The target was the sugar-non-specific nuclease inhibitor NuiA-like protein from Adhaeribacter.

Target sequence: MAEVNAPAVDIFMKNLQERCEGLFYLSESEYPLEPIILEVSDTAAVTNADVLKLAGQPEDAPVEVVDLPYFLRNQTADVPDPDEFIQTMVQRFRDLQAFLLAQLQEVKVYRIGRREIQVYALGKLNQSQLAGFKTTSVET

Starting binder sequence: GLEELRRELEEIAEEDEEEEEEEPGASPEERLARYRRTSRRLNRAFRRAADRARSDEERAAFDAAYHDAMSGLIRRYRQ

The two are predicted to dock like this:
């Protein structure tokens, strides 16, 4: 461990957990957002194959990589005539997006597979850890 | 194990349903606060179980149970 900063990582992950609680990604289903942290040898050298392995996905699974604002475009957009619940969810997604982009470097959203797409939104927390959230998008 | 998690998730969901029935005039803010409390309880139950999962298969079963519970809660609050 070239950089040991466990209290700062713990604080980040606690904050991320609180921000994700009760959030869900609305597709053809409504999967919760789960905070995640992944150990890598060097965050500067991470490939799609590395992410597939860490996610427990087949080596030949299709992967699409998009940026975070694009992935969350429908969760952060203004909604006409929103009720309190919807408006709160929109604001929470805006806050989560801003938090991740401020705290992590090079945030990428890995969309893995088809129909039940396993989604890993990950950015560089430090030299050896990627962090963010995972969810599932059902697109049939 | 899985049966214990399912029982706990179901119990949490039932308590939320009972609380909602007891407060039919709850404001949108009060309703939202209840959603957040219940979702937090579901999540904590799930995390405790997931930390003790003994295999990838058991972990996947816990994930599925949590998704089912959260989906039910979300659908009730979205109408």

All structures and binding outcomes were computed, and none was tested by experiment.

## Mutant 1

With D51→E + D63→E + I74→F, the binder was predicted to form its complex more readily than the starting design. On binder helix 3, I74 had touched target F24 and E30, whereas the larger, aromatic F74 reached the target's hydrophobic F24, L26 and F85. E63 remained near the like-charged target E34 but gained a salt bridge to target K134, and E51 made no steady contact. Either new interaction may have helped, and all three mutations were carried forward.

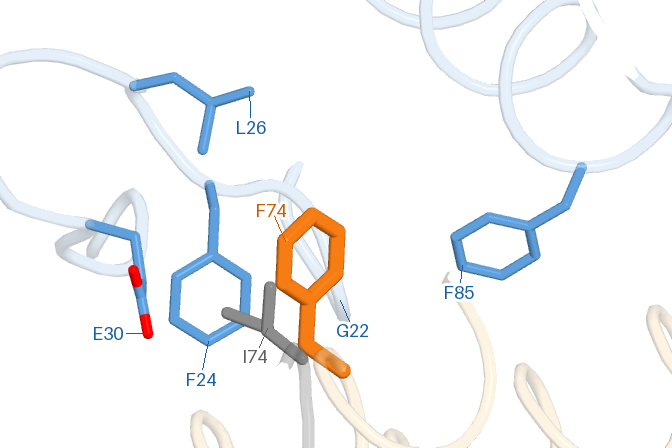
I74→F beside target F24, L26, E30 and F85, with the old side chain gray, the new one orange and target residues blue. These views use one predicted model apiece and draw its polar contacts as dashes; the text counts only contacts that most of the models share.

## Mutant 2

Once R36→W + N43→K + S71→W were made, the predicted interaction was severely undermined, with no reliable pose. On helix 2, R36 had lain against target R92 and N43 had hydrogen-bonded to target Q17. S71, on helix 3, had only grazed target F24 and E30, where tryptophan may have been too bulky.

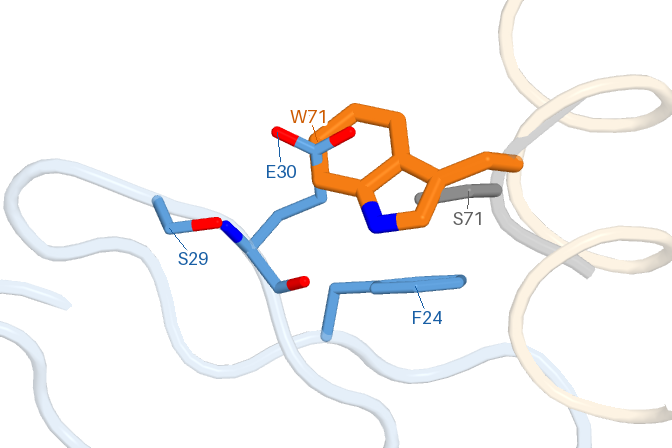
S71→W near target F24, S29 and E30, laid onto the earlier pose.

## Mutant 3

Next to the best design so far, Y35→R + H67→M + F74→I was predicted to bind far worse and could not be placed with confidence. Binder Y35 and F74 had both contacted target F85, and H67 had hydrogen-bonded to the target E30 backbone. Losing both rings and bringing a charge to a hydrophobic patch was a plausible cause.

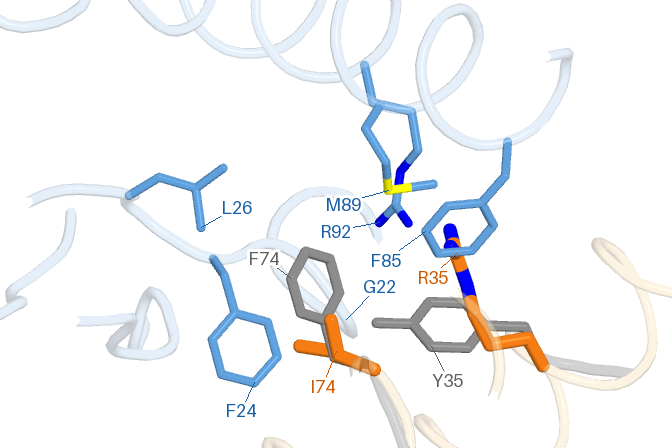
Y35→R and F74→I near target G22, F24, L26 and F85, laid onto the earlier pose.

## Mutant 4

With L32→E + N43→W + Y77→L, the complex was expected to form much less readily, and no dependable pose emerged. Binder L32 had rested on target F85 and T88, a poor setting for a carboxylate. Y77's ring contact with target F85 and N43's hydrogen bond to target Q17 were also given up, so the cause remained uncertain.

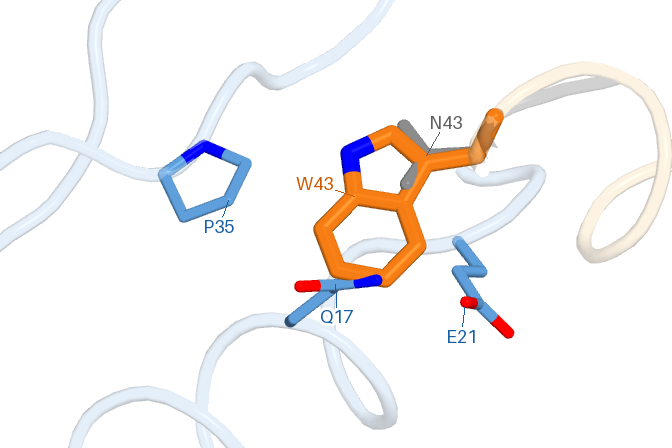
N43→W near target Q17, E21 and P35, laid onto the earlier pose.

## Mutant 5

Once R47→K + E63→D were made, the modelled interaction was weakened. K47, on helix 2, hydrogen-bonded to target Q17, which arginine had only brushed. D63, however, lost the salt bridge to target K134, probably because aspartate was too short, and binder H67 lost contact with target P32.

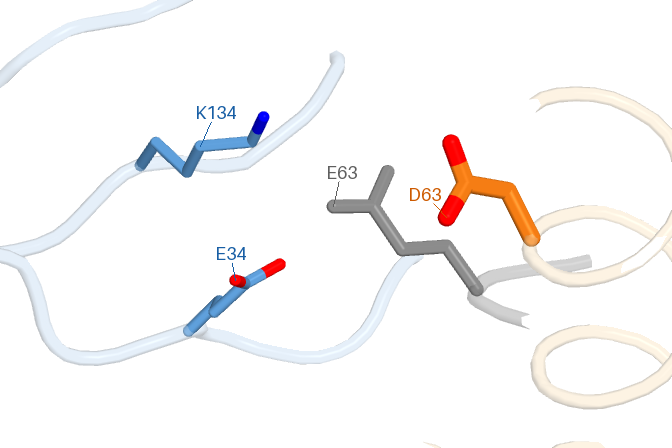
E63→D beside target E34 and K134.

## Mutant 6

Compared with the best design so far, Y35→I + R47→N + H67→L was predicted to bind worse. The binder adopted a different pose: L67 lay on target I11, K14 and N15, N47 hydrogen-bonded to the backbone of target V4 and A6, and I35 scarcely reached target A102. Removing the Y35 ring from target G22 and F85 may have loosened the original arrangement.

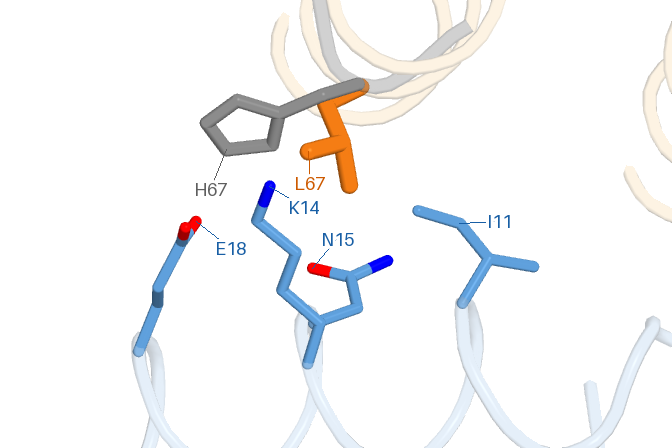
H67→L near target I11, K14 and N15, with the old binder laid onto the new pose.

## Mutant 7

With R36→N + R40→N + R47→H, the complex was predicted to form far less readily, without a trustworthy pose. Binder R40 had formed a salt bridge with target E21, while R36 had touched target R92 and R47 had grazed target Q17. Short, neutral asparagine could not replace that salt bridge, which may explain part of the loss.

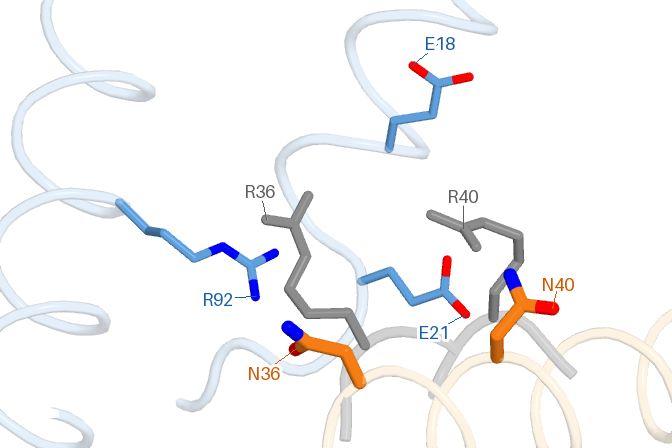
R36→N and R40→N near target E18, E21 and R92.

## Mutant 8

Once M70→V + F74→L + Y77→W were made, the computed interaction was greatly weakened and the pose became uncertain. These helix 3 positions had together covered target F24, L26 and F85. Valine and leucine likely reached less of this patch, and tryptophan may have fitted poorly, so hydrophobicity alone seemed insufficient.

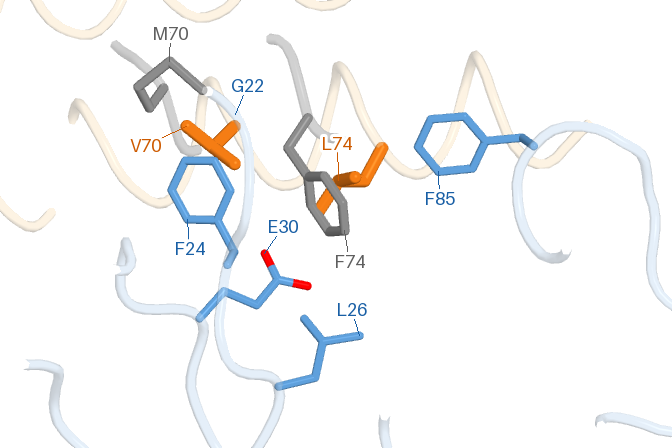
F74→L and M70→V near target F24, L26 and F85.

## Mutant 9

Next to the best design so far, R44→E + H67→I was predicted to bind better. I67 gave up histidine's hydrogen bond to the target E30 backbone but kept the contacts with target Y31 and P32, whose rings may suit a nonpolar partner. Binder R75 gained packing against target E30. Position 44 made no steady contact before or after, though an indirect effect was possible. Both mutations were carried forward.

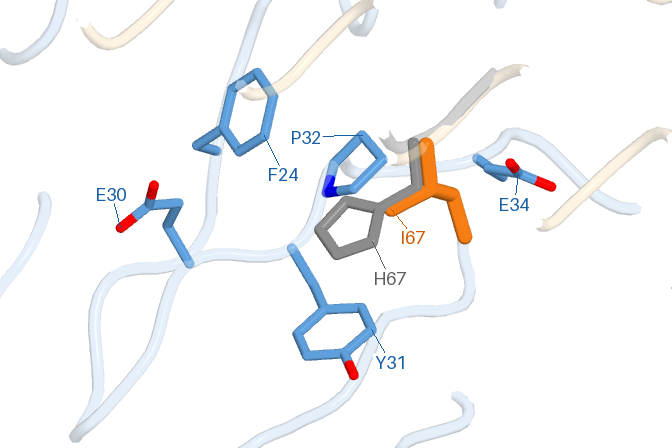
H67→I beside target E30, Y31 and P32.

## Mutant 10

With L32→F + Y35→F + D56→P, the complex was expected to form far less readily. F32 added contacts with target M89 and R92, while F35 lost the hydrogen bond to the target G22 backbone but reached target F24. Binder R36 no longer packed against target R92. The broadly richer contacts did not explain the result, although P56, away from the target, may have strained helix 3.

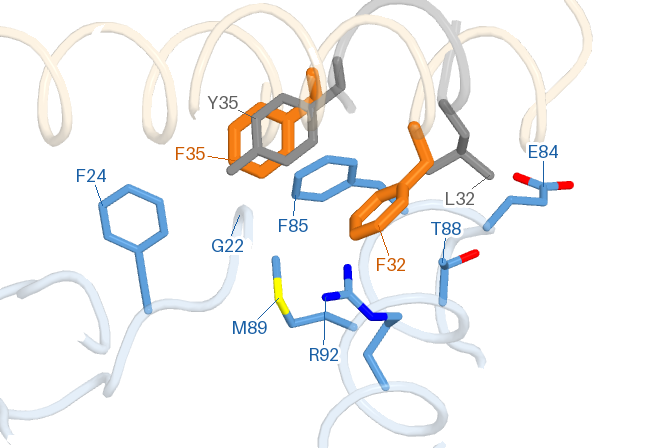
L32→F and Y35→F beside target G22, F24, F85, T88, M89 and R92.

## Mutant 11

Once R36→H + R40→K + R47→A were made, the predicted interaction was undermined. In the best design so far, R36 hydrogen-bonded to the target E18 backbone and, like R40, formed a salt bridge with target E21. H36 and A47 made no steady contact, and K40 touched target E21 and made a backbone hydrogen bond but no salt bridge. Losing the charge pairing was the likeliest cause.

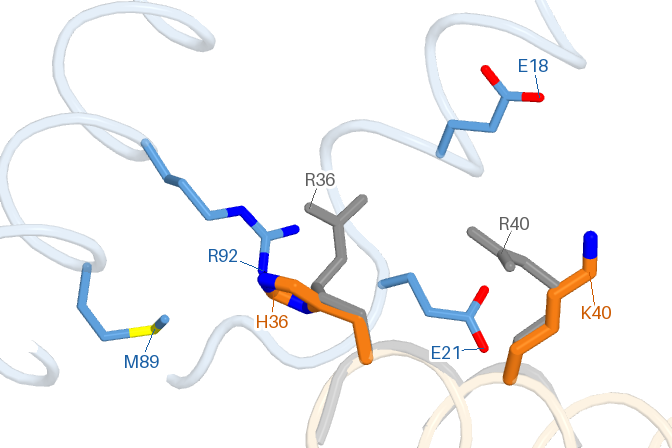
R36→H and R40→K near target E18, E21 and R92.

## Mutant 12

Relative to the best design so far, Y35→L + S39→G + E63→D was predicted to bind much worse, with no settled pose. The mutations removed the ring lying on target G22 and F85 and again shortened the partner of target K134. Binder S39 had hardly contacted target G22, but glycine may have destabilized helix 2.

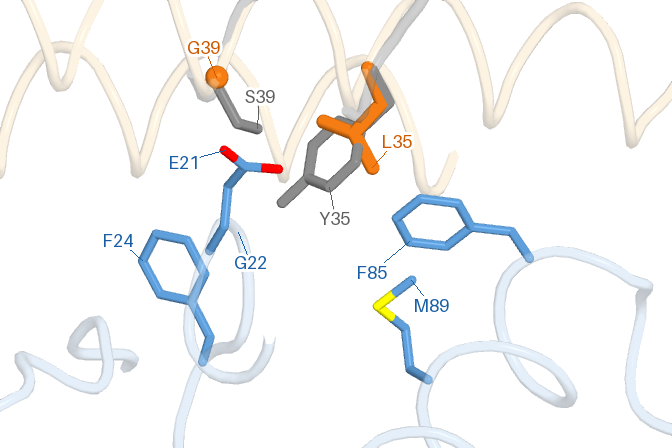
Y35→L and S39→G near target E21, G22 and F85, laid onto the earlier pose.

## Mutant 13

With P28→E + R78→K, the complex was predicted to form much less readily. E28 touched target E84 as proline had, but now set like charges together. K78 exchanged arginine's contact with target F85 for a salt bridge to target E30, and binder R36 lost its bonds to target E18 and E21. The new salt bridge apparently did not compensate.

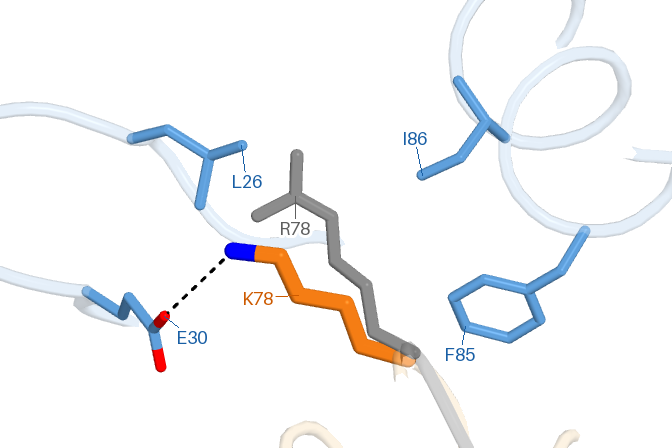
R78→K near target E30 and F85.

## Mutant 14

Once E29→K + R36→K + E63→A were made, the modelled interaction was badly weakened, leaving no credible pose. K29 offered an opposite charge to nearby target E84, but alanine could not pair with target K134. Lysine at 36 kept the charge yet lacked the branched guanidinium group that probably let arginine engage both target E18 and E21.

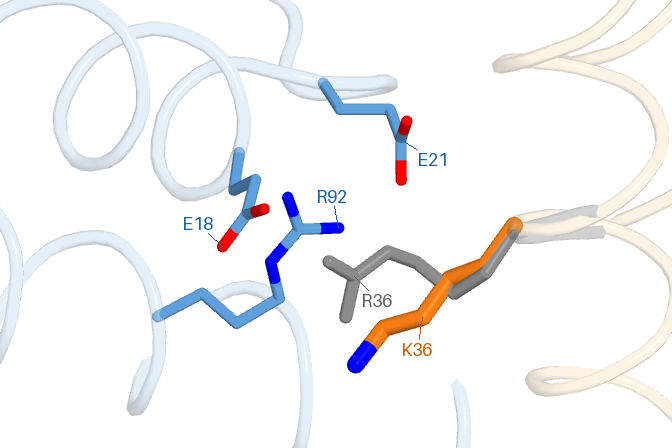
R36→K near target E18, E21 and R92, laid onto the earlier pose.

## Mutant 15

Next to the best design so far, R36→K + F74→I + R78→Y was expected to bind far worse, and its placement was unresolved. Binder F74 and R78 had both touched target F85. Isoleucine at 74 had supported a pose in the starting design, so the changes at 36 or 78 probably contributed.

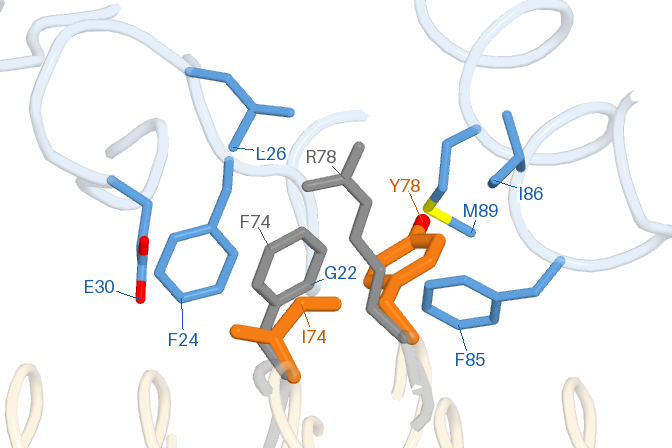
R78→Y and F74→I near target F24, L26 and F85, laid onto the earlier pose.

## Mutant 16

With Y35→F + N43→Y + R59→Y, the complex was predicted to form more readily. F35 stayed on target G22 and F85 without tyrosine's hydrogen bond, suggesting that the ring mattered more than the hydroxyl. N43 had by then no steady contact, whereas Y43 packed against target Q17 and P35, plausibly extending the interface. Position 59 had no lasting contact in either form, while binder R36, E63 and M70 gained packing against target E21, E34 and P32, respectively. All three mutations were carried forward.

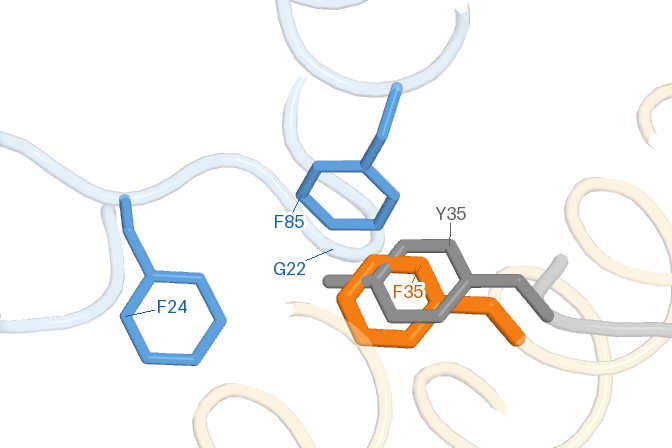
Y35→F beside target G22, F24 and F85.

## Mutant 17

Once R36→N + S39→Q + R40→N were made, the predicted interaction was severely weakened and no convincing pose remained. The arginines had supplied both salt bridges to target E21, which neutral amides could not reproduce. Glutamine may also have crowded target E21 and G22, which binder S39 had only skimmed.

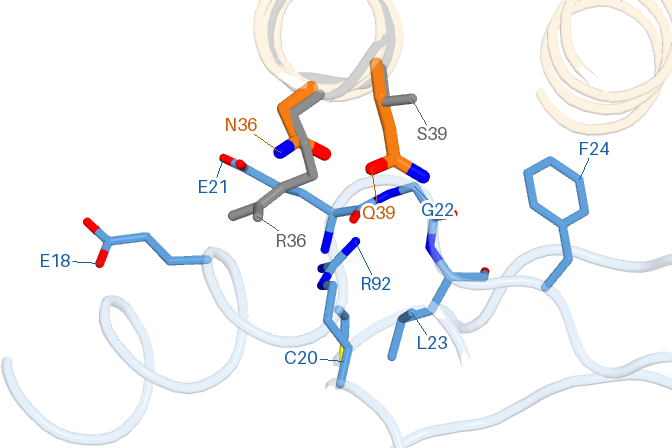
R36→N and S39→Q near target E18, E21 and G22, laid onto the earlier pose.

## Final design

Mutant 16 was the best overall, with a confidently modelled interface and far better predicted binding than the starting design. It carried Y35→F + N43→Y + R44→E + D51→E + R59→Y + D63→E + H67→I + I74→F.

Final binder sequence: GLEELRRELEEIAEEDEEEEEEEPGASPEERLARFRRTSRRLYEAFRRAAERARSDEEYAAFEAAYIDAMSGLFRRYRQ

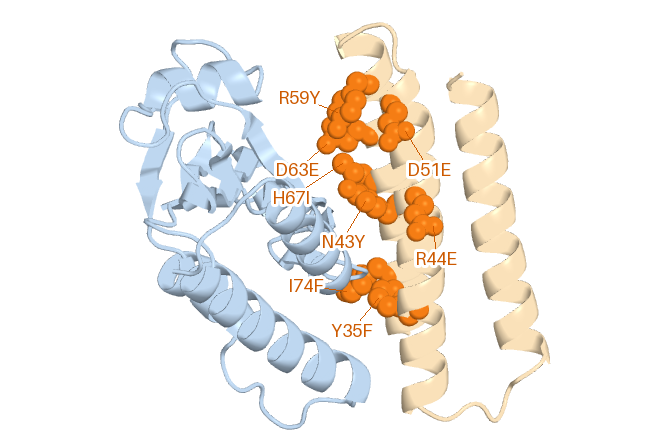
The final complex, with the target pale blue, the binder pale orange and side chains differing from the start as orange spheres.

## What the predictions favored

Because mutations always came in groups, these preferences were inferences. The predictions favored covering target F24, L26 and F85 with aromatic rings at binder 35 and 74, supported by L32, M70 and R78. At the edges, they favored isoleucine at 67 against target Y31 and P32, and tyrosine at 43 against target Q17 and P35, although mutants with lysine or tryptophan at 43 fared poorly.

Long charged side chains suited the polar contacts: binder R36 and R40 for target E21, E63 for target K134, and R75 for target E30. Every mutant that replaced R36 was predicted to bind worse, even with lysine.

The predictions argued against losing the rings at 35 or 74, shortening the salt-bridging residues, placing acids at 28 or 32, adding bulk at 39 or 71, and introducing glycine or proline into the helices.